# Substitutions in a minibinder against a CbrC family protein

The target is a CbrC family protein from Eubacteriales.

Target sequence: MPFPVFKYHPDPFKTKIFKRRDAAVVCPCCEKETFVTYEGPFYSVEEVENLCPGCIASGAAAKKFDGAFQDSESADEVSDPEKLEELTCRTPGYCGWQQEYWRAHCDDYCAFLGCVGWRELEEMGLTAEVSEDPGLDAWFKENLTGLSNGGSLQGYLFQCLHCGKHLLHIDCD

Starting binder sequence: MEKIIKRIRKLYREIYNYLRGKLSDKRARKLFERANELFDEFVEALDNGEATKRKLKRFLRKLIRIKHKIR

Structure prediction before any mutation:
Amino acid sequence: MPFPVFKYHPDPFKTKIFKRRDAAVVCPCCEKETFVTYEGPFYSVEEVENLCPGCIASGAAAKKFDGAFQDSESADEVSDPEKLEELTCRTPGYCGWQQEYWRAHCDDYCAFLGCVGWRELEEMGLTAEVSEDPGLDAWFKENLTGLSNGGSLQGYLFQCLHCGKHLLHIDCD
Amino acid sequence: MEKIIKRIRKLYREIYNYLRGKLSDKRARKLFERANELFDEFVEALDNGEATKRKLKRFLRKLIRIKHKIR
Repeated sequence: MPFPVFKYHPDPFKTKIFKRRDAAVVCPCCEKETFVTYEGPFYSVEEVENLCPGCIASGAAAKKFDGAFQDSESADEVSDPEKLEELTCRTPGYCGWQQEYWRAHCDDYCAFLGCVGWRELEEMGLTAEVSEDPGLDAWFKENLTGLSNGGSLQGYLFQCLHCGKHLLHIDCD
Repeated sequence: MEKIIKRIRKLYREIYNYLRGKLSDKRARKLFERANELFDEFVEALDNGEATKRKLKRFLRKLIRIKHKIR
């Protein structure tokens, strides 16, 4: 089966939220074998492991286990409730130091591009752009050069699907 | 409600057992302290009769995040 497209998480192997396996495992949602498994959080009362990408994209996993990949209270508000449904039920999540958060821009959720530090932002040419974000807390703006990928002050990079603007969410361990 | 409580206790035990042997690492110590604080709050909420289903789900979500961070 072809790998599904995730609008809000477009490069999920780069972010390592999926694992490619040498031997197949059984997806608990569709009960079929998969060589690719979801490694991120899934918020459900029942313990669920080894979800395949198709069961995430279709919303079947969220429905079967009454679960979610994001907390709806930890995302920006957008006007179309179907976008929140896609984000929480049909989009693979990411794992932060604290409660993950999902940035929006242009009345839509942004695409999560991965974890970044200051060095990665410099290499991408994004330091000025992310420093101008009015939604970023003043303390974080004053301390942006302290961002370290995998370190104590962690950046999470987002990009607006409509205008291309880059935004950060930031947390610390 | 008993199912959520049972899952929280099991998940905390798994986190505790994994991290207690790794406390020479600063990051592991921070996660260990965070998990212990969460579990103490959970126990206090149970003891005070303040453990609503919504509150239990929040404890569970926080522990799930810690588990994914220690892998």

All structures and binding outcomes here are predictions, not measurements.

## Helices 2 and 3, opposite target W97, D173 and Y43

Q: How does K26R/L31F, in binder helix 2, compare with the starting design?

A: It is superior by the score and becomes the reference, the design on which candidates are built and against which they are judged. Unlike K26, R26 engages the target, hydrogen bonding to S152 and forming a salt bridge with D173. F31 replaces leucine against target W97, where aromatic packing may help. Either substitution could be responsible.

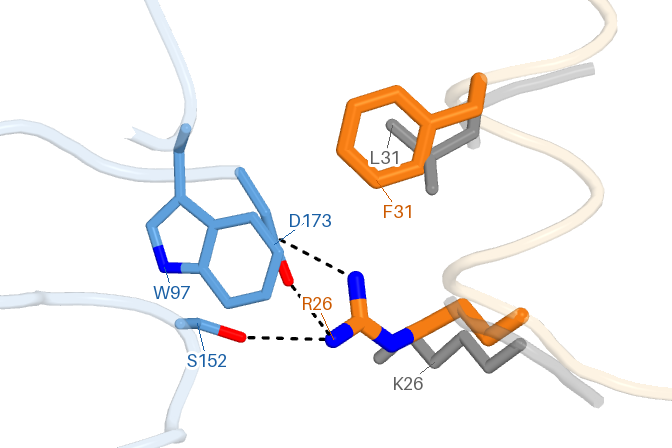
K26R/L31F beside target W97, S152 and D173, with old side chains gray, new ones orange and target residues blue. In every panel, a dashed line is a polar contact in that particular model; the text goes by what most predictions agree on, which may be fewer bonds.

Q: What does R34K/R61E do?

A: The score is about level, so the reference stays. K34 loses arginine's hydrogen bond to the target's W97 backbone and only grazes Q98. In helix 3, E61 rests against target Y43 as R61 did, despite the reversed charge.

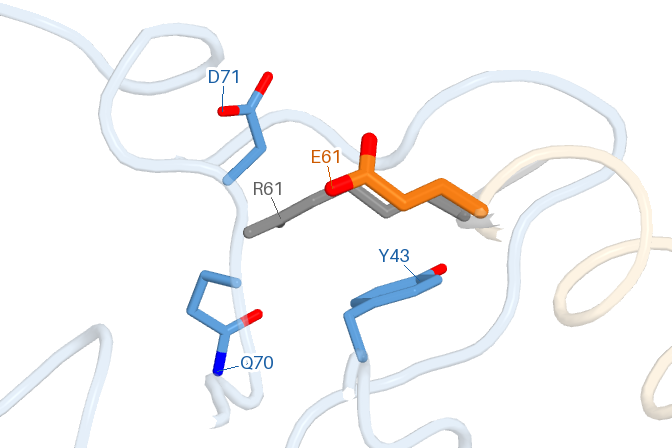
R61E with target Y43, Q70 and D71.

Q: How does R27E/I64Y fare?

A: This candidate is far inferior by the score and cannot be placed reliably on the target. In the reference, R27 touches target W97, bonds to the G150 backbone and pairs with D173, while binder I64 lies against target P41 and Y43. Tyrosine may be too bulky there, but neither substitution is isolated.

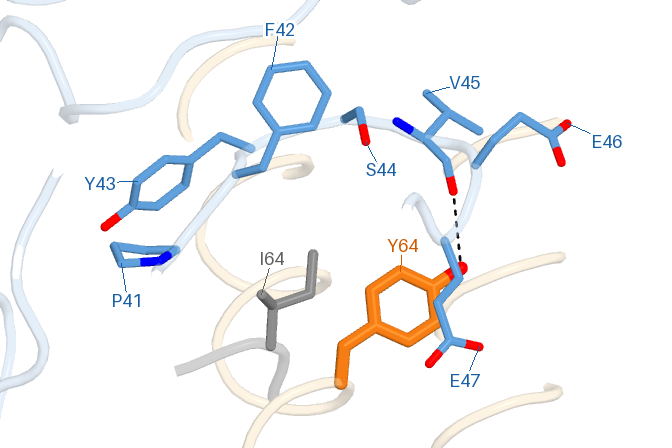
I64Y with target residues P41 through E47.

Q: What follows from R27N/R65E?

A: By the score it is far inferior, with no dependable model of the complex. It replaces both the arginine paired with target D173 and the one lying against target Y43, Q99 and E100. Repulsion between binder E65 and target E100 is a plausible contributor.

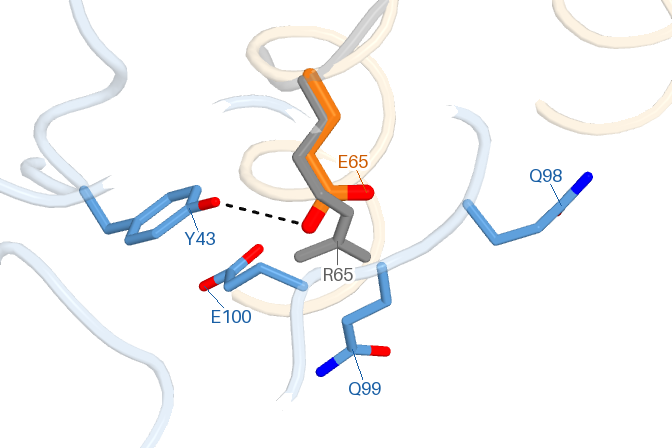
R65E with target Y43, Q98, Q99 and E100.

Q: Where does K30H/L60Q stand?

A: It is far inferior by the score, and its placement is uncertain. In the reference, K30 forms a salt bridge with target D173, and binder L60 meets target V45. A mostly neutral histidine could weaken the first contact, and a polar glutamine the second.

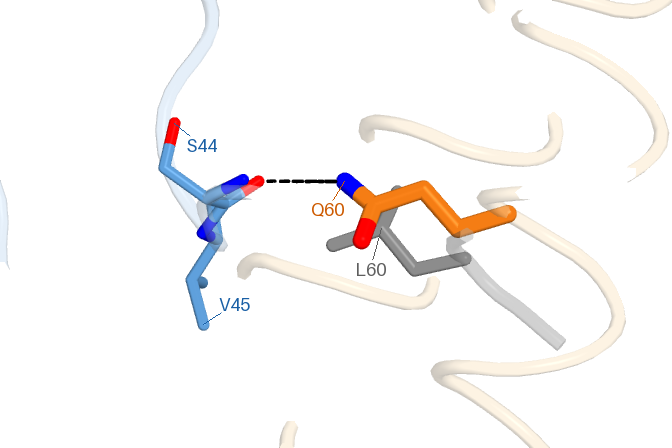
L60Q with target S44 and V45.

## The target loop from V45 to E49

Q: Does I4F, in binder helix 1, change the result?

A: Hardly: the score is comparable, and I4 stays. Both side chains lie against target V45, suggesting that the larger ring adds little to this hydrophobic contact.

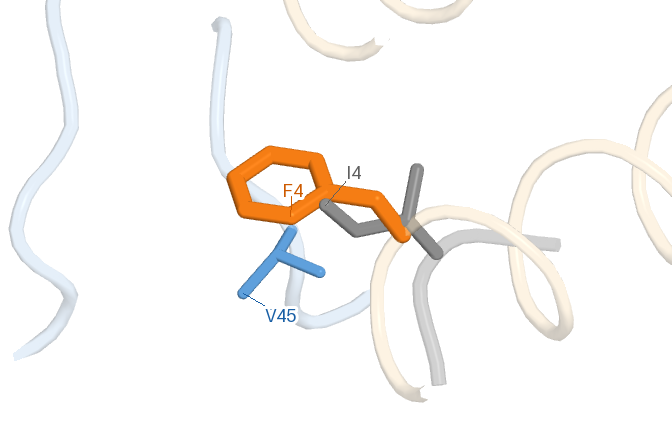
I4F with target V45.

Q: What about K62M/K67R in binder helix 3?

A: The pair is superior by the score and is carried forward. R67 keeps lysine's salt bridges to target E47 and E49, and its broader charged group may suit those acids better. Position 62 has no lasting target contact before or after, though a contribution from methionine cannot be excluded.

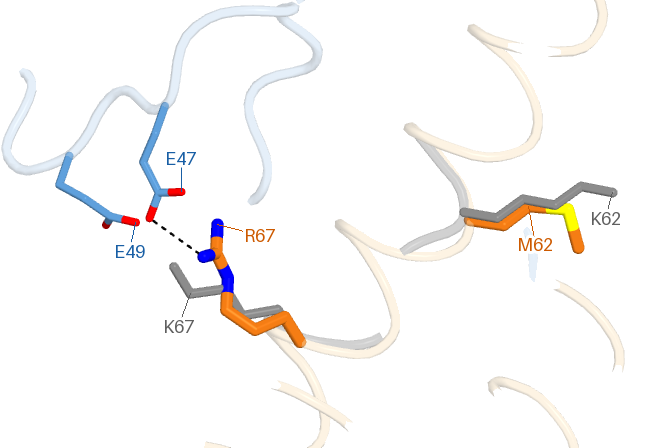
K62M/K67R with target E47 and E49.

## Target W97 and the surrounding loops

Q: How does R27G/R65Y compare?

A: It roughly ties the reference and is not kept. G27 gives up arginine's contacts with target W97, G150 and D173. Y65 retains packing against target Q98 and Q99, adds P41 and Y43, and hydrogen bonds to the G96 and Q98 backbones. The binder shifts, and its R58 pairs with target D71, so gains may offset losses.

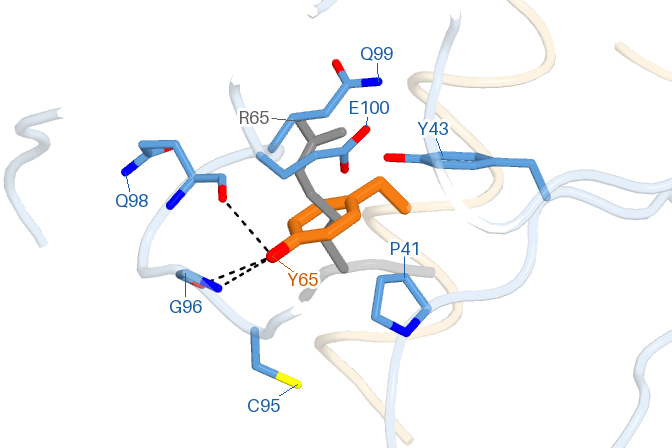
R65Y with target P41, Y43, C95, G96, Q98, Q99 and E100.

Q: What is the effect of R7D/R34E?

A: The result is far inferior by the score. D7 touches target V45 but loses arginine's bonds to the S44 and V45 backbones and its salt bridge with E47. Binder E34 loses the bond to target W97. Both substitutions bring negative charge toward an acidic target, which probably compounds those losses.

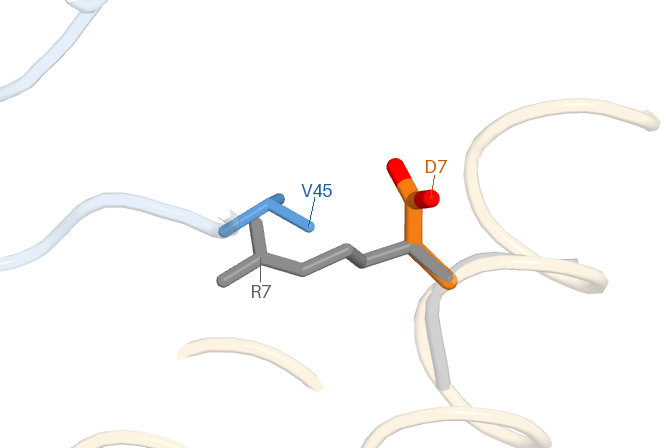
R7D with target V45, the old binder overlaid on the new pose.

Q: How does R27E/F31A turn out?

A: The score barely moves, and the reference stands. Both new side chains still touch target W97, although E27 lacks arginine's links to target G150 and D173. New hydrogen bonds from binder R34 and R61 to target Q98 and Q99, respectively, may compensate. This tolerance points toward I64Y as the likelier problem in R27E/I64Y.

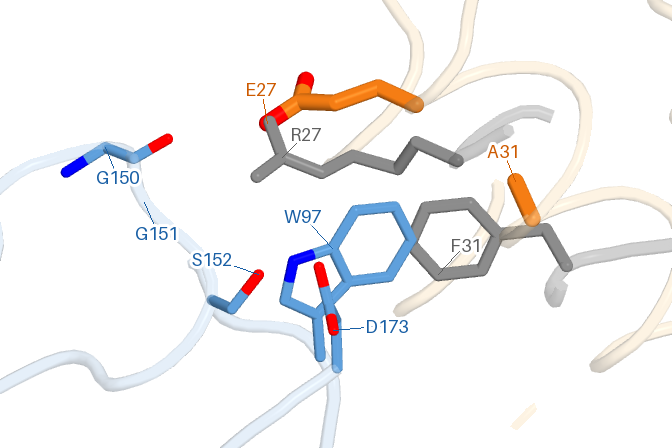
R27E/F31A with target W97, G150, G151, S152 and D173.

Q: What happens with K69M, near the end of binder helix 3?

A: Superior by the score, this candidate becomes the reference. Methionine covers the same target residues as lysine, C95, G96 and W97, so an uncharged side chain probably suits this largely nonpolar patch better. Nearby, binder R65 gains hydrogen bonds to target Y43 and the Y94 backbone.

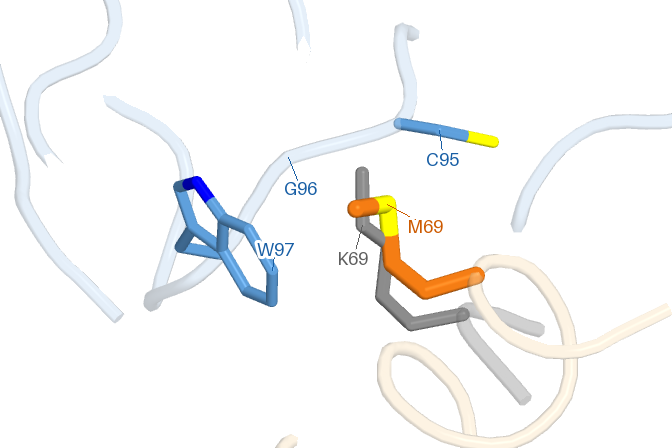
K69M with target C95, G96 and W97.

Q: How does K30H/R34E perform?

A: It proves far inferior by the score. H30 touches target W97 and D173 without lysine's salt bridge, and binder E34 drops the hydrogen bond to the target's W97 backbone. Either loss could matter.

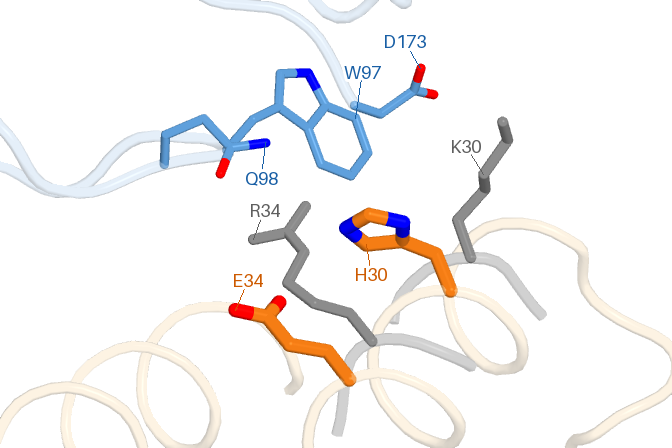
K30H/R34E with target W97, Q98 and D173.

## Around target D71, E100 and D173

Q: What comes of E2Q/R61Y?

A: The candidate is far inferior by the score. Position 2 makes no stable target contact in either form. Y61 lies against target Y43 and S44 but loses arginine's salt bridge to D71 and hydrogen bond to Q99. R61 lacked those links when R61E was tried, which may explain the earlier tolerance.

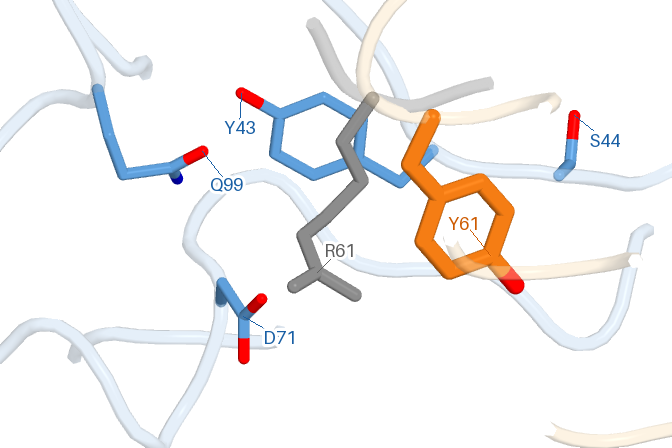
R61Y with target Y43, S44, D71 and Q99.

Q: What does R65F do on its own?

A: It leaves the design far inferior by the score. R65 hydrogen bonds to target Y43 and the Y94 and Q98 backbones, and pairs with E100. Phenylalanine offers only packing, against target W97, Q98 and Q99. Lost polar contacts are the likely cause, since the tyrosine tolerated earlier alongside R27G could still hydrogen bond.

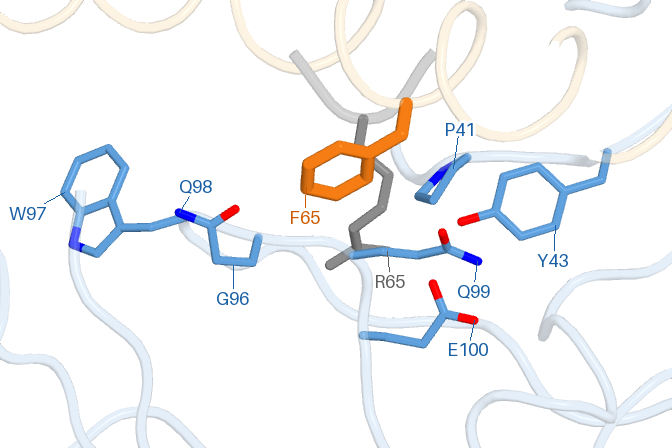
R65F with target P41, Y43 and G96 through E100.

Q: And the combination K3R/R65F?

A: This too is far inferior to the reference by the score. Either residue at binder position 3 only brushes target V45, and F65 again lacks arginine's polar contacts.

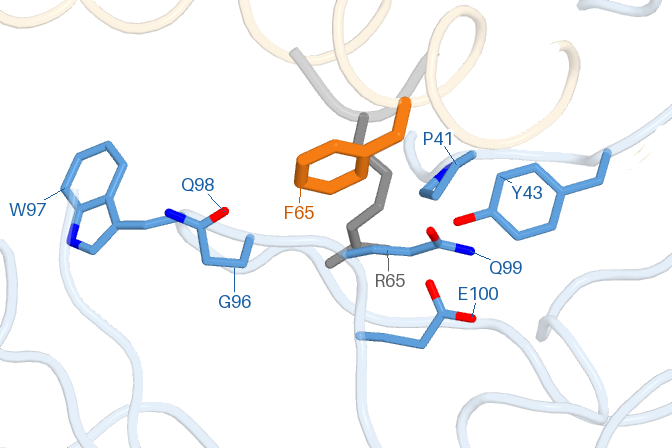
R65F in the K3R/R65F candidate, with target P41, Y43 and G96 through E100.

Q: Where does L19A/K30H land?

A: By the score, it is far inferior. H30 again touches target W97 and D173 without a salt bridge. Position 19, in binder helix 1, has no persistent target contact, but shrinking it might loosen the binder's fold, so the cause stays uncertain.

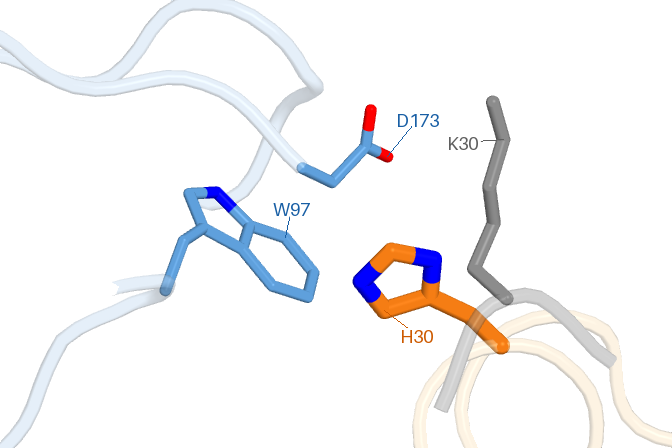
K30H with target W97 and D173.

## The whole interface

The best design carries K26R/L31F/K62M/K67R/K69M. It is far superior to the start by the score, and its interface is predicted with confidence.

Final binder sequence: MEKIIKRIRKLYREIYNYLRGKLSDRRARKFFERANELFDEFVEALDNGEATKRKLKRFLRMLIRIRHMIR

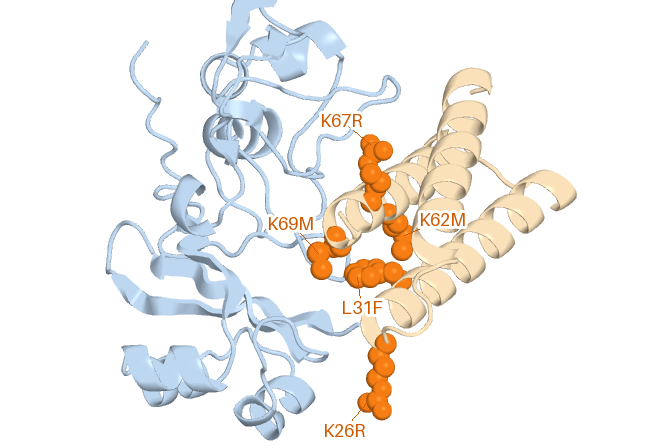
The final complex, with the target pale blue, the binder pale orange and side chains that differ from the start as orange spheres.

The predictions favor positive binder residues facing the target's acidic loops: R7 near E47, K30 at D173, R61 at D71, R65 at E100, and R67 at E47 and E49. They also favor hydrogen bond donors at binder positions 7, 34 and 65 that reach the target's backbone, with the clearest evidence at 65.

For packing, they favor methionine at binder position 69 against target C95 to W97, with isoleucine retained at 64 against target P41 and Y43. Binder positions 4 and 31 accept more than one hydrophobic side chain, and 27 appears flexible. R26 arrives in a favorable pair but is not among the final contacts.

Predicted binding argues against phenylalanine at 65. It also argues against acids at 7, 34 or 65, histidine at 30 and tyrosine at 61 or 64, although each of these is tested only alongside another substitution.